A tyrosine on the long final helix of exodeoxyribonuclease 7 small subunit, from Bacillota, offers a binder both an aromatic face and a hydroxyl group. Around it lies an extended, mostly helical site of leucines and alanines, edged with charged side chains. Every structure and outcome described here comes from computational prediction, and none has been measured in an experiment.

The target sequence: MAKKAETYEAMAERLQSIADKLADGNLPLEEMIKLYEEGAKLAAKCREMLEGYKARLDVIEKQNAESEDE

The starting design, a 93-residue minibinder: MKKKKKKKKKKAKKKRRKKLRRAEAKIDKAEDFIELVITGLVELLRSRLSGERNGGKSPVKPRKKVKKKPIKDVLKDALEVEELLEELEEESN

Here is the predicted structure of the unmutated complex.
């Protein structure tokens, strides 16, 4: 139950840290590009998880609507 | 003569639909937030790149809504969505 929560929490914390470092701007450009690339990958992963949740929800909604009349 | 009340089944279905709507709203909210974070990261990097090419001029600070605390809120919503989906899937099976 808590295992996926820990992974998502770690990704969210890392995204926040990356945003803070980029806003600070005290790093060499090469390091900032690396941080951006890492942040984009993490955000895309979070987005994929949400899309998966949405697909599961859509299936459940269709099942619920079909059984309503039967 | 025990009669299963259609009213009780309708009430349970209504509660289930409320759960579904809550999950959908949380997913939409989290999606919007993630888009804001991605956009903010891109603009921060682009601002730095422009400043580097323009001879070290101070970059224009983007006024994006990248907040420290909203990421923790998205985390809480995502955890609740996963639990809600698991419950709903088990009830369907």
């Amino acid at each position: 139950m808590a295992k996926k929560a820990e992974t998502y929490e770690a990704m969210a914390e890392r995204l926040q840290s990356i945003a803070d470092k980029l806003a600070d701007g005290n790093l060499p450009l090469e390091e900032m590009i690396k941080l951006y690339e890492e942040g984009a990958k993490l955000a895309a992963k979070c987005r994929e998880m949400l899309e998966g949740y949405k697909a599961r929800l859509d299936v459940i909604e269709k099942q619920n609507a079909e059984s309503e009349d039967e | 003569m025990k009669k299963k009340k259609k009213k009780k089944k309708k009430k349970a279905k209504k509660k289930r639909r409320k759960k579904l709507r809550r999950a959908e709203a949380k997913i939409d909210k989290a999606e919007d937030f993630i888009e804001l974070v991605i956009t903010g990261l891109v603009e921060l990097l682009r601002s730095r790149l422009s400043g580097e090419r323009n001879g070290g001029k101070s970059p224009v600070k983007p006024r994006k809504k990248v907040k420290k605390k909203p990421i923790k809120d998205v985390l809480k919503d995502a955890l609740e969505v996963e639990e809600l989906l698991e419950e709903l899937e088990e009830e369907s099976n």

The binder's first helix runs along the site, from R17 beside target E68, through I27 on that tyrosine, target Y53, to L49 on target L29. Its second helix returns past target Y8, Y53 and I60. All substitutions are in the binder, and each step is made on and compared with the reference, the best design up to that point.

Step 1, I34L+E82G, leaves predicted affinity about the same. Binder L34 keeps the isoleucine's contacts with target A43 and C46 and adds R47. Glycine at 82 gives up a hydrogen bond to target Y53 and a contact with K4, which suggests that these are dispensable, unless the leucine compensates. The starting design remains the reference.

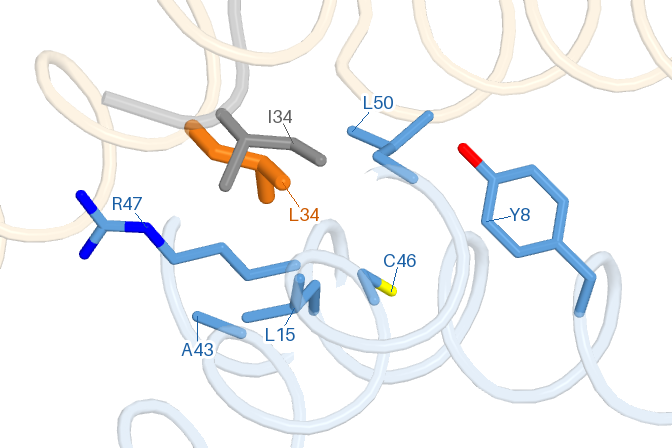
I34L beside target A43, C46 and R47, with the old side chain in gray, the new one in orange and target residues in blue. Each close-up shows one of several predicted models, with close polar atoms joined by dashes; a bond that most other predictions lack is treated as absent in the text.

In step 2, K68R+E86K has no clear effect on predicted binding. Binder position 68 lies in a loop and stays clear of the target as either lysine or arginine. Position 86 only grazes target R56 with either charge, probably too lightly for the reversal to matter. Neither substitution is kept.

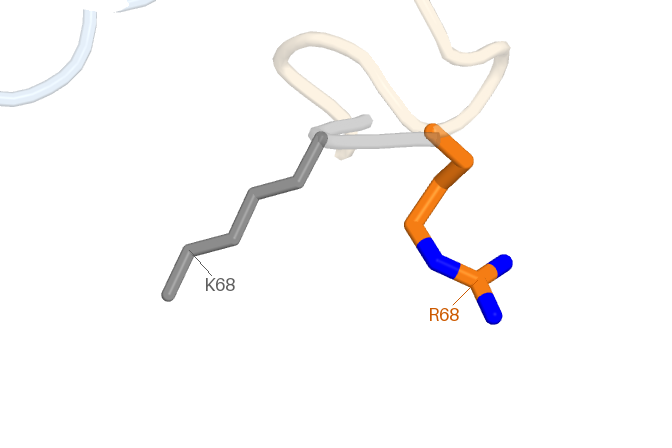
K68R, with the old binder laid onto the new pose and no target residue near enough to draw.

Step 3 brings R17K+E24H, which is level with the reference by the score. Lysine preserves the salt bridge from binder position 17 to target E68. Histidine at 24 replaces a like-charge approach to target E61 with a hydrogen bond and still touches L57. This looks like better chemistry, yet the pair brings no gain and is set aside.

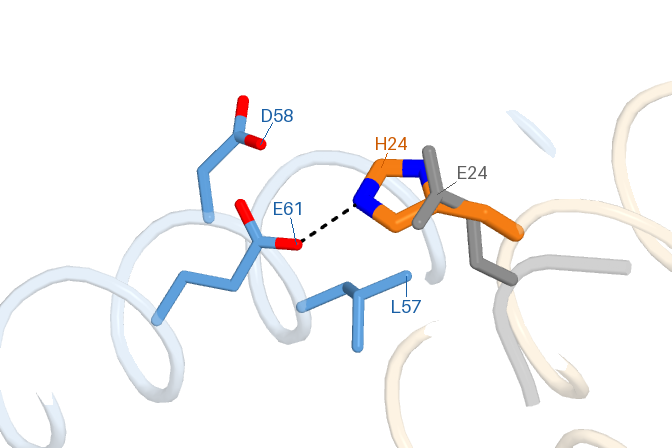
E24H with target L57, D58 and E61.

Step 4, L41M+P59N+V74S+A78M, is predicted to boost binding. Binder M41 retains target A19, Y36 and G39 and also reaches L22. Where alanine at 78 met only target Y8, methionine spans Y8, L50 and Y53. Binder S74 gains a hydrogen bond to target Y8, while loop position 59 stays off the interface. Long, flexible methionines plausibly fill nonpolar space that the earlier side chains left open, though no substitution is tested alone. All four enter the reference.

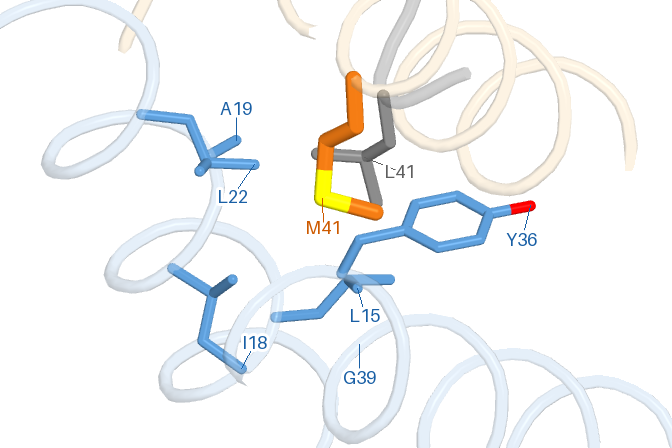
L41M among target L15, I18, A19, L22, Y36 and G39.

Predicted affinity decreases in step 5, with A23W+L85F. Tryptophan at 23 finds only target L57, which alanine already touched. Phenylalanine at 85 adds target I60 to Y53, R56 and L57, but binder E89 loses I60, L20 loses target N64, and S92 loses a hydrogen bond to target Q63. Two large rings around the same target leucine may crowd the neighboring contacts. The reference stands.

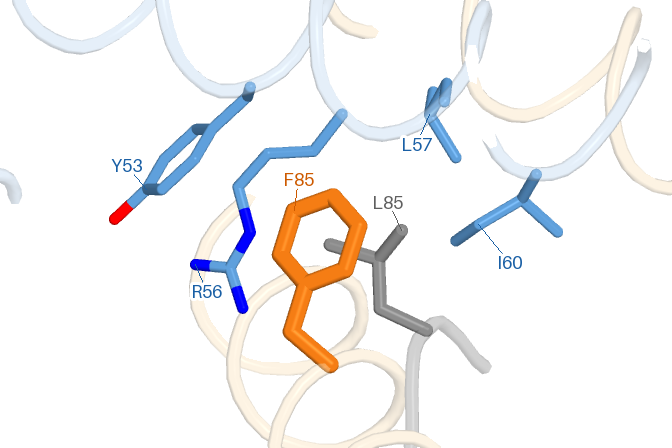
L85F against target Y53, R56, L57 and I60.

Step 6 combines L20H+E24D+D28F+L45A and is inferior by the score. Binder H20 hydrogen bonds to the backbone of target L57 but lets go of I60 and N64, and D24 rests against L57. Phenylalanine at 28 forfeits the salt bridge to target K54, and alanine at 45 no longer reaches target M32. Any of these losses could outweigh the new hydrogen bond, and the set is dropped.

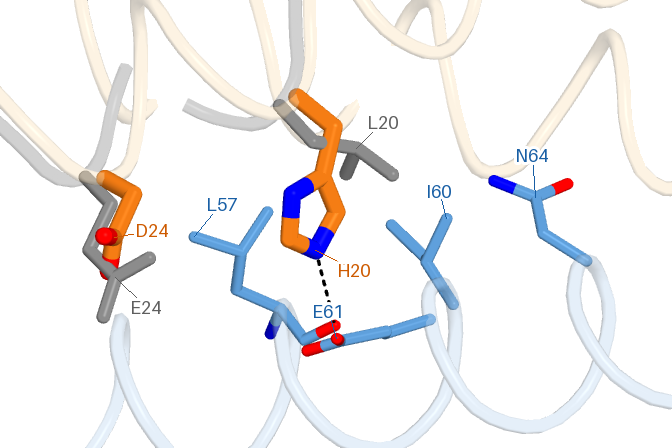
L20H and E24D near target L57, I60, E61 and N64.

With I71S+L88I in step 7, predicted affinity holds roughly steady. Serine at 71 leaves target A12 and Q16, while isoleucine at 88 covers target I60 as leucine did. The hydrogen bonds from binder S74 to target Y8 and from binder E82 to target Y53 also disappear, so this group of second-helix contacts seems to contribute little. The reference is unchanged.

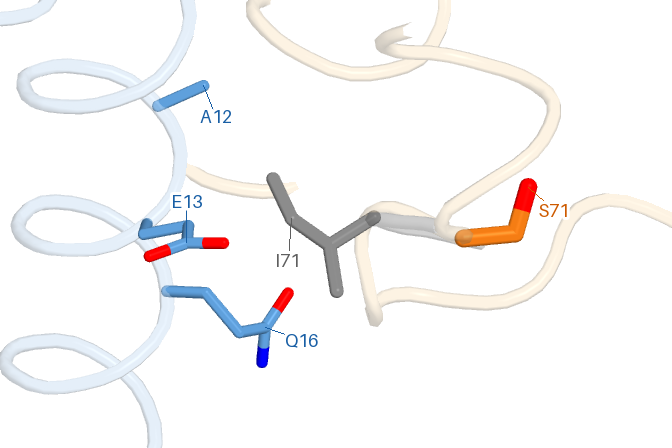
I71S opposite target A12, E13 and Q16.

Step 8, R17E+A23F+R48Q+L49F, is predicted to impair binding. The charge reversal at binder 17 removes the salt bridge to target E68. Binder Q48 still touches target M32 but lacks arginine's hydrogen bond to the backbone of L27. The phenylalanines at 23 and 49 add target Y53 and I33 respectively, yet binder L20 comes away from target I60 and N64. The added aromatic surface apparently does not repay these losses, and nothing is carried forward.

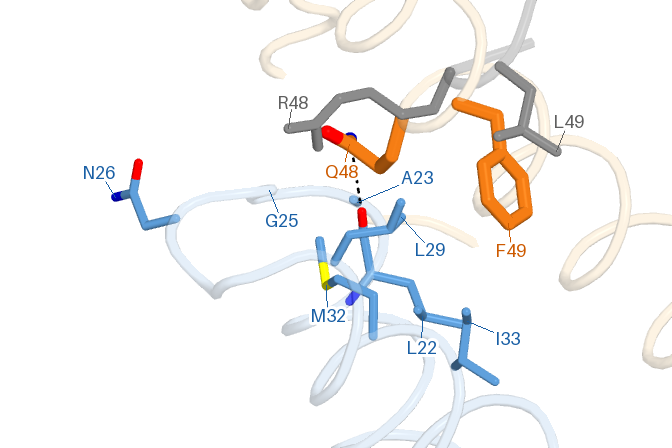
R48Q and L49F near target L22, G25, L29, M32 and I33.

In step 9, L20I+E86V is superior by the score. Binder I20 holds target I60 and E61 without N64, and V86 has no lasting contact with the target. Farther along, binder I38 picks up target Y36 and A40. The local contacts do not explain the gain, although a small adjustment in how the first helix sits might. This design becomes the reference.

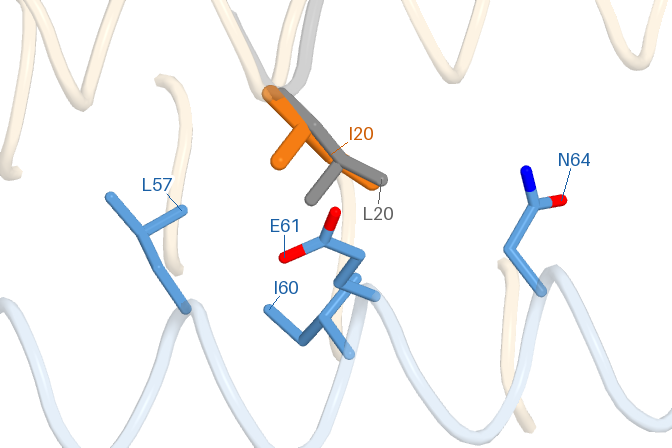
L20I beside target L57, I60, E61 and N64.

Predicted affinity increases with step 10, E24L+L85I. Leucine at 24 removes an acid from beside target E61 and lies against K54 and L57. Isoleucine at 85 keeps the same partners, target Y53, R56 and L57, and binder M41 gains target I18. Histidine also removed the charge at 24 without a gain, so nonpolar cover for target L57 may matter more than relief of repulsion, though I85 could share the credit. Both substitutions are kept.

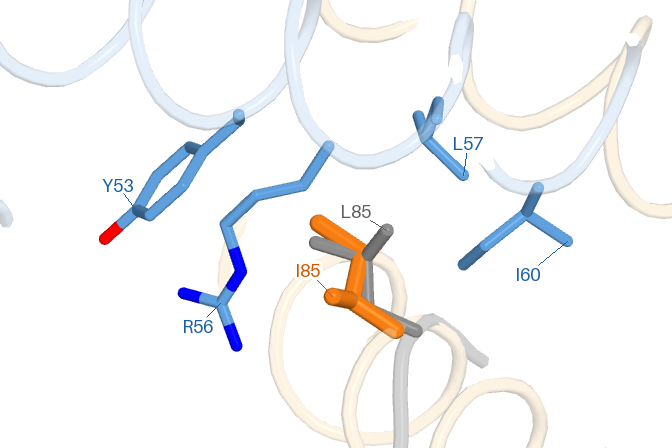
L85I with target Y53, R56, L57 and I60.

Step 11, I34L+I71T, is predicted to diminish binding. Binder L34 trades target L15 and A43 for R47, keeping C46, and T71 loses target A12 and Q16. The recently gained contacts of binder I38 and M41 with target Y36, A40 and I18 also go. I34L and a small polar residue at 71 were each tolerated earlier, so the cost may come from their combination or from a reference that now fits differently. The pair is discarded.

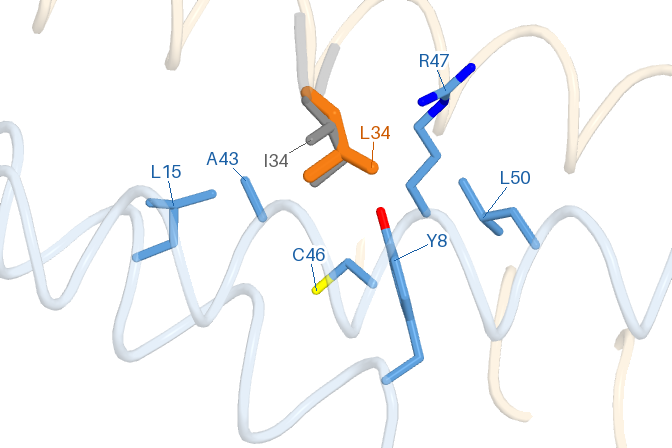
I34L among target Y8, L15, A43, C46, R47 and L50.

R16Y+S92Q, in step 12, is inferior to the reference by the score. Tyrosine at 16 loses arginine's contact with target N64, and glutamine at 92 merely brushes target I60, Q63 and N64. Binder I38 again leaves target Y36 and A40. Giving up one contact at this end without securing another may account for the decline. The reference stays as it is.

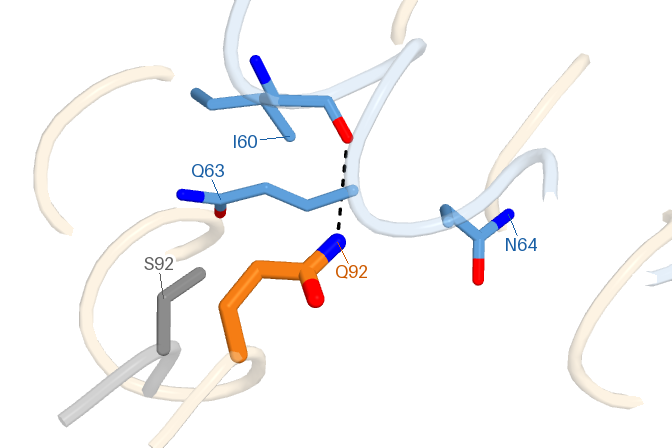
S92Q near target I60, Q63 and N64.

Step 13 introduces K9R+I38E and is predicted to leave binding about where it was. Binder position 9 is out of contact before and after. Glutamate at 38 gives up target Y36 and A40, keeps A43 and forms a salt bridge with R47. At this border between nonpolar and charged surface, an ion pair seems to offset the lost packing. Neither substitution is adopted.

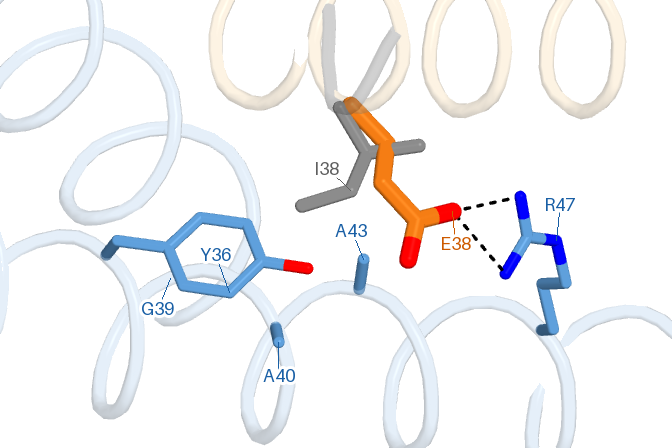
I38E with target Y36, G39, A40, A43 and R47.

In step 14, V42Y+I85Q is predicted to impair binding. Tyrosine at 42 meets only target Y36, as valine did. Binder Q85 hydrogen bonds to the backbone of target Y53 and still touches its side of the helix at L57, but loses R56. Binder A23 also leaves target L57, and binder E89 leaves target I60. A polar amide may be a poor fit for this largely nonpolar patch, though Y42 cannot be cleared of blame. The reference holds.

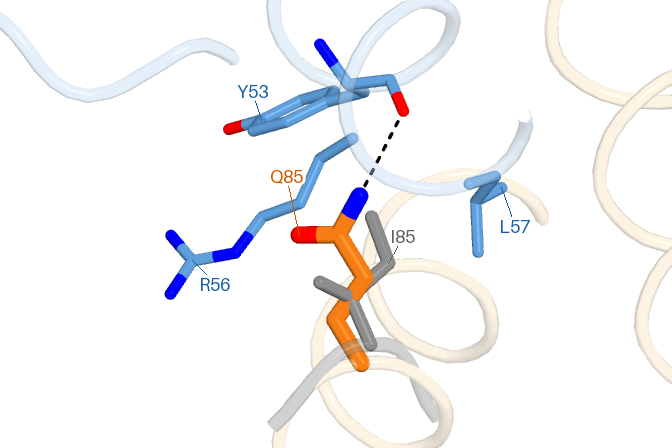
I85Q against target Y53, R56 and L57.

Predicted affinity decreases sharply in step 15, with R17I+E31D. Isoleucine at 17 cannot pair with target E68, and the shorter aspartate at 31 keeps target L50 but loses the salt bridge to K54. The pose shifts, bringing binder I17 onto target L57, I60 and E61, while binder I20 loses the latter two. The two ion pairs may help hold the first helix in register. These substitutions are dropped.

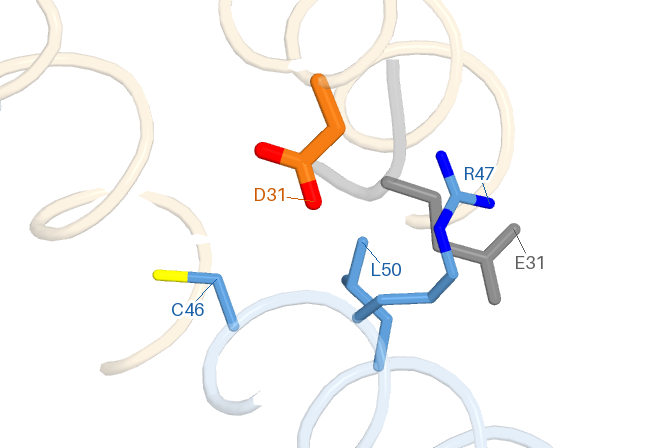
E31D near target C46, R47 and L50, with the old binder laid onto the new pose.

Step 16, I27F+E31K, is far inferior by the score. Phenylalanine at 27 keeps target L50 and K54 but exchanges Y53 for L57. Lysine at 31 hardly reaches target L50 and cannot form the salt bridge to K54. Both replacements of binder E31 thus break that bridge and accompany large declines, although each comes with a second substitution. The reference is retained.

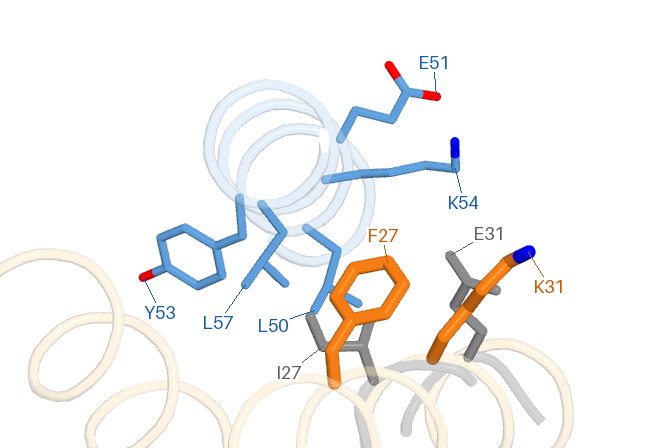
I27F and E31K facing target L50, E51, Y53, K54 and L57.

With A30Y+L88R, step 17 is predicted to diminish binding greatly. Tyrosine at 30 touches only target L50, as alanine did, while R88 keeps target I60 and adds a hydrogen bond to Q63. Elsewhere, binder E31 loses its bridge to target K54, binder A23 leaves target L57, and binder K13 loses a backbone hydrogen bond to target N64. A ring in alanine's narrow space may push the helices apart, though the arginine could also contribute. Neither is kept.

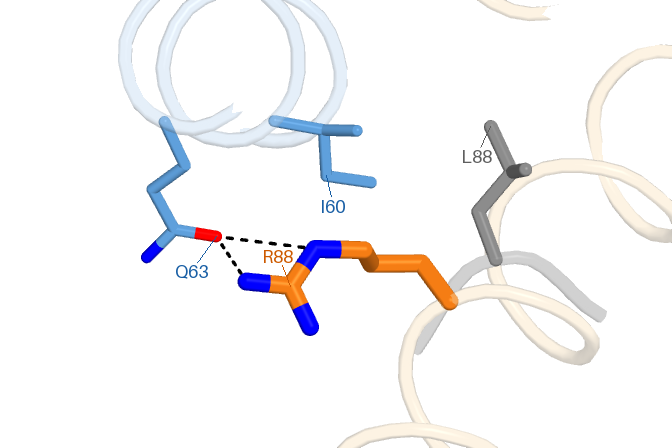
L88R beside target I60 and Q63, with the old binder laid onto the new pose.

Step 18, K9R+S92L, is predicted to improve binding. Leucine at 92 settles against target Q63 and N64, where serine only grazed Q63, and binder R16 gains a hydrogen bond to target N64. R9 remains out of contact and brought no evident gain in step 13, so leucine is the likelier cause, perhaps by covering the nonpolar stems of these amide side chains. The pair joins the reference.

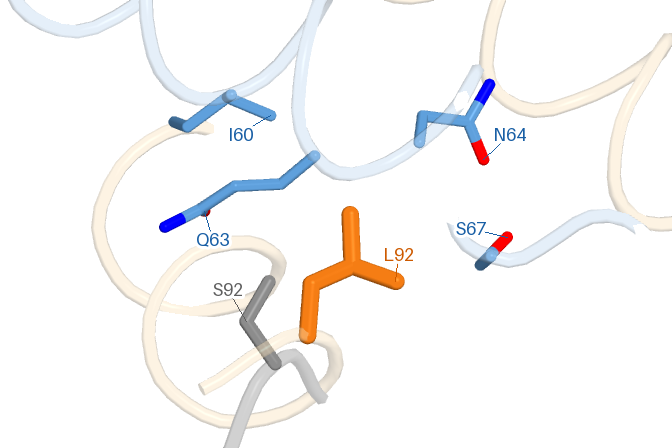
S92L with target I60, Q63, N64 and S67.

The best design overall carries K9R+L20I+E24L+L41M+P59N+V74S+A78M+L85I+E86V+S92L. It is far superior to the start by the score, and its interface is predicted with confidence.

Its sequence: MKKKKKKKRKKAKKKRRKKIRRALAKIDKAEDFIELVITGMVELLRSRLSGERNGGKSNVKPRKKVKKKPIKDSLKDMLEVEELIVELEEELN

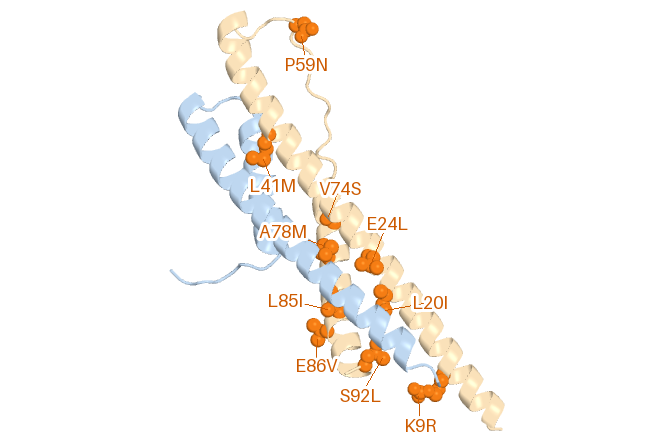
The whole final complex, with the target in pale blue, the binder in pale orange and side chains that differ from the start as orange spheres.

For this target, the predictions favor aliphatic cover along the strip formed by target L50, Y53, L57 and I60. The binder supplies it with isoleucine at 20, 27 and 85, leucine at 24 and 88, and methionine at 78, and extends it to target Q63 and N64 with leucine at 92. Toward the other end, binder I34, M41 and L45 cover the nonpolar surface around target L15, L22, M32 and Y36. Binder positions 23 and 30 appear best left as alanine.

Among polar contacts, the predictions most favor glutamate at binder 31, paired with target K54, since that bridge is lost in every large decline. More tentatively, they support D28 beside the same lysine, R48 at the backbone of target L27, R16 at target N64 and a basic residue at 17, although the final model no longer shows its bridge to target E68. Binder positions 9, 68 and 82 look tolerant, and 38 accepts either isoleucine or glutamate.

The changes to avoid, on these predictions, are aromatic rings at binder 23, 27, 30 or 85, a shorter or oppositely charged side chain at 31, and polar replacements at 20 or 85, even when they add a hydrogen bond. Because every step combines substitutions, each of these preferences remains an inference.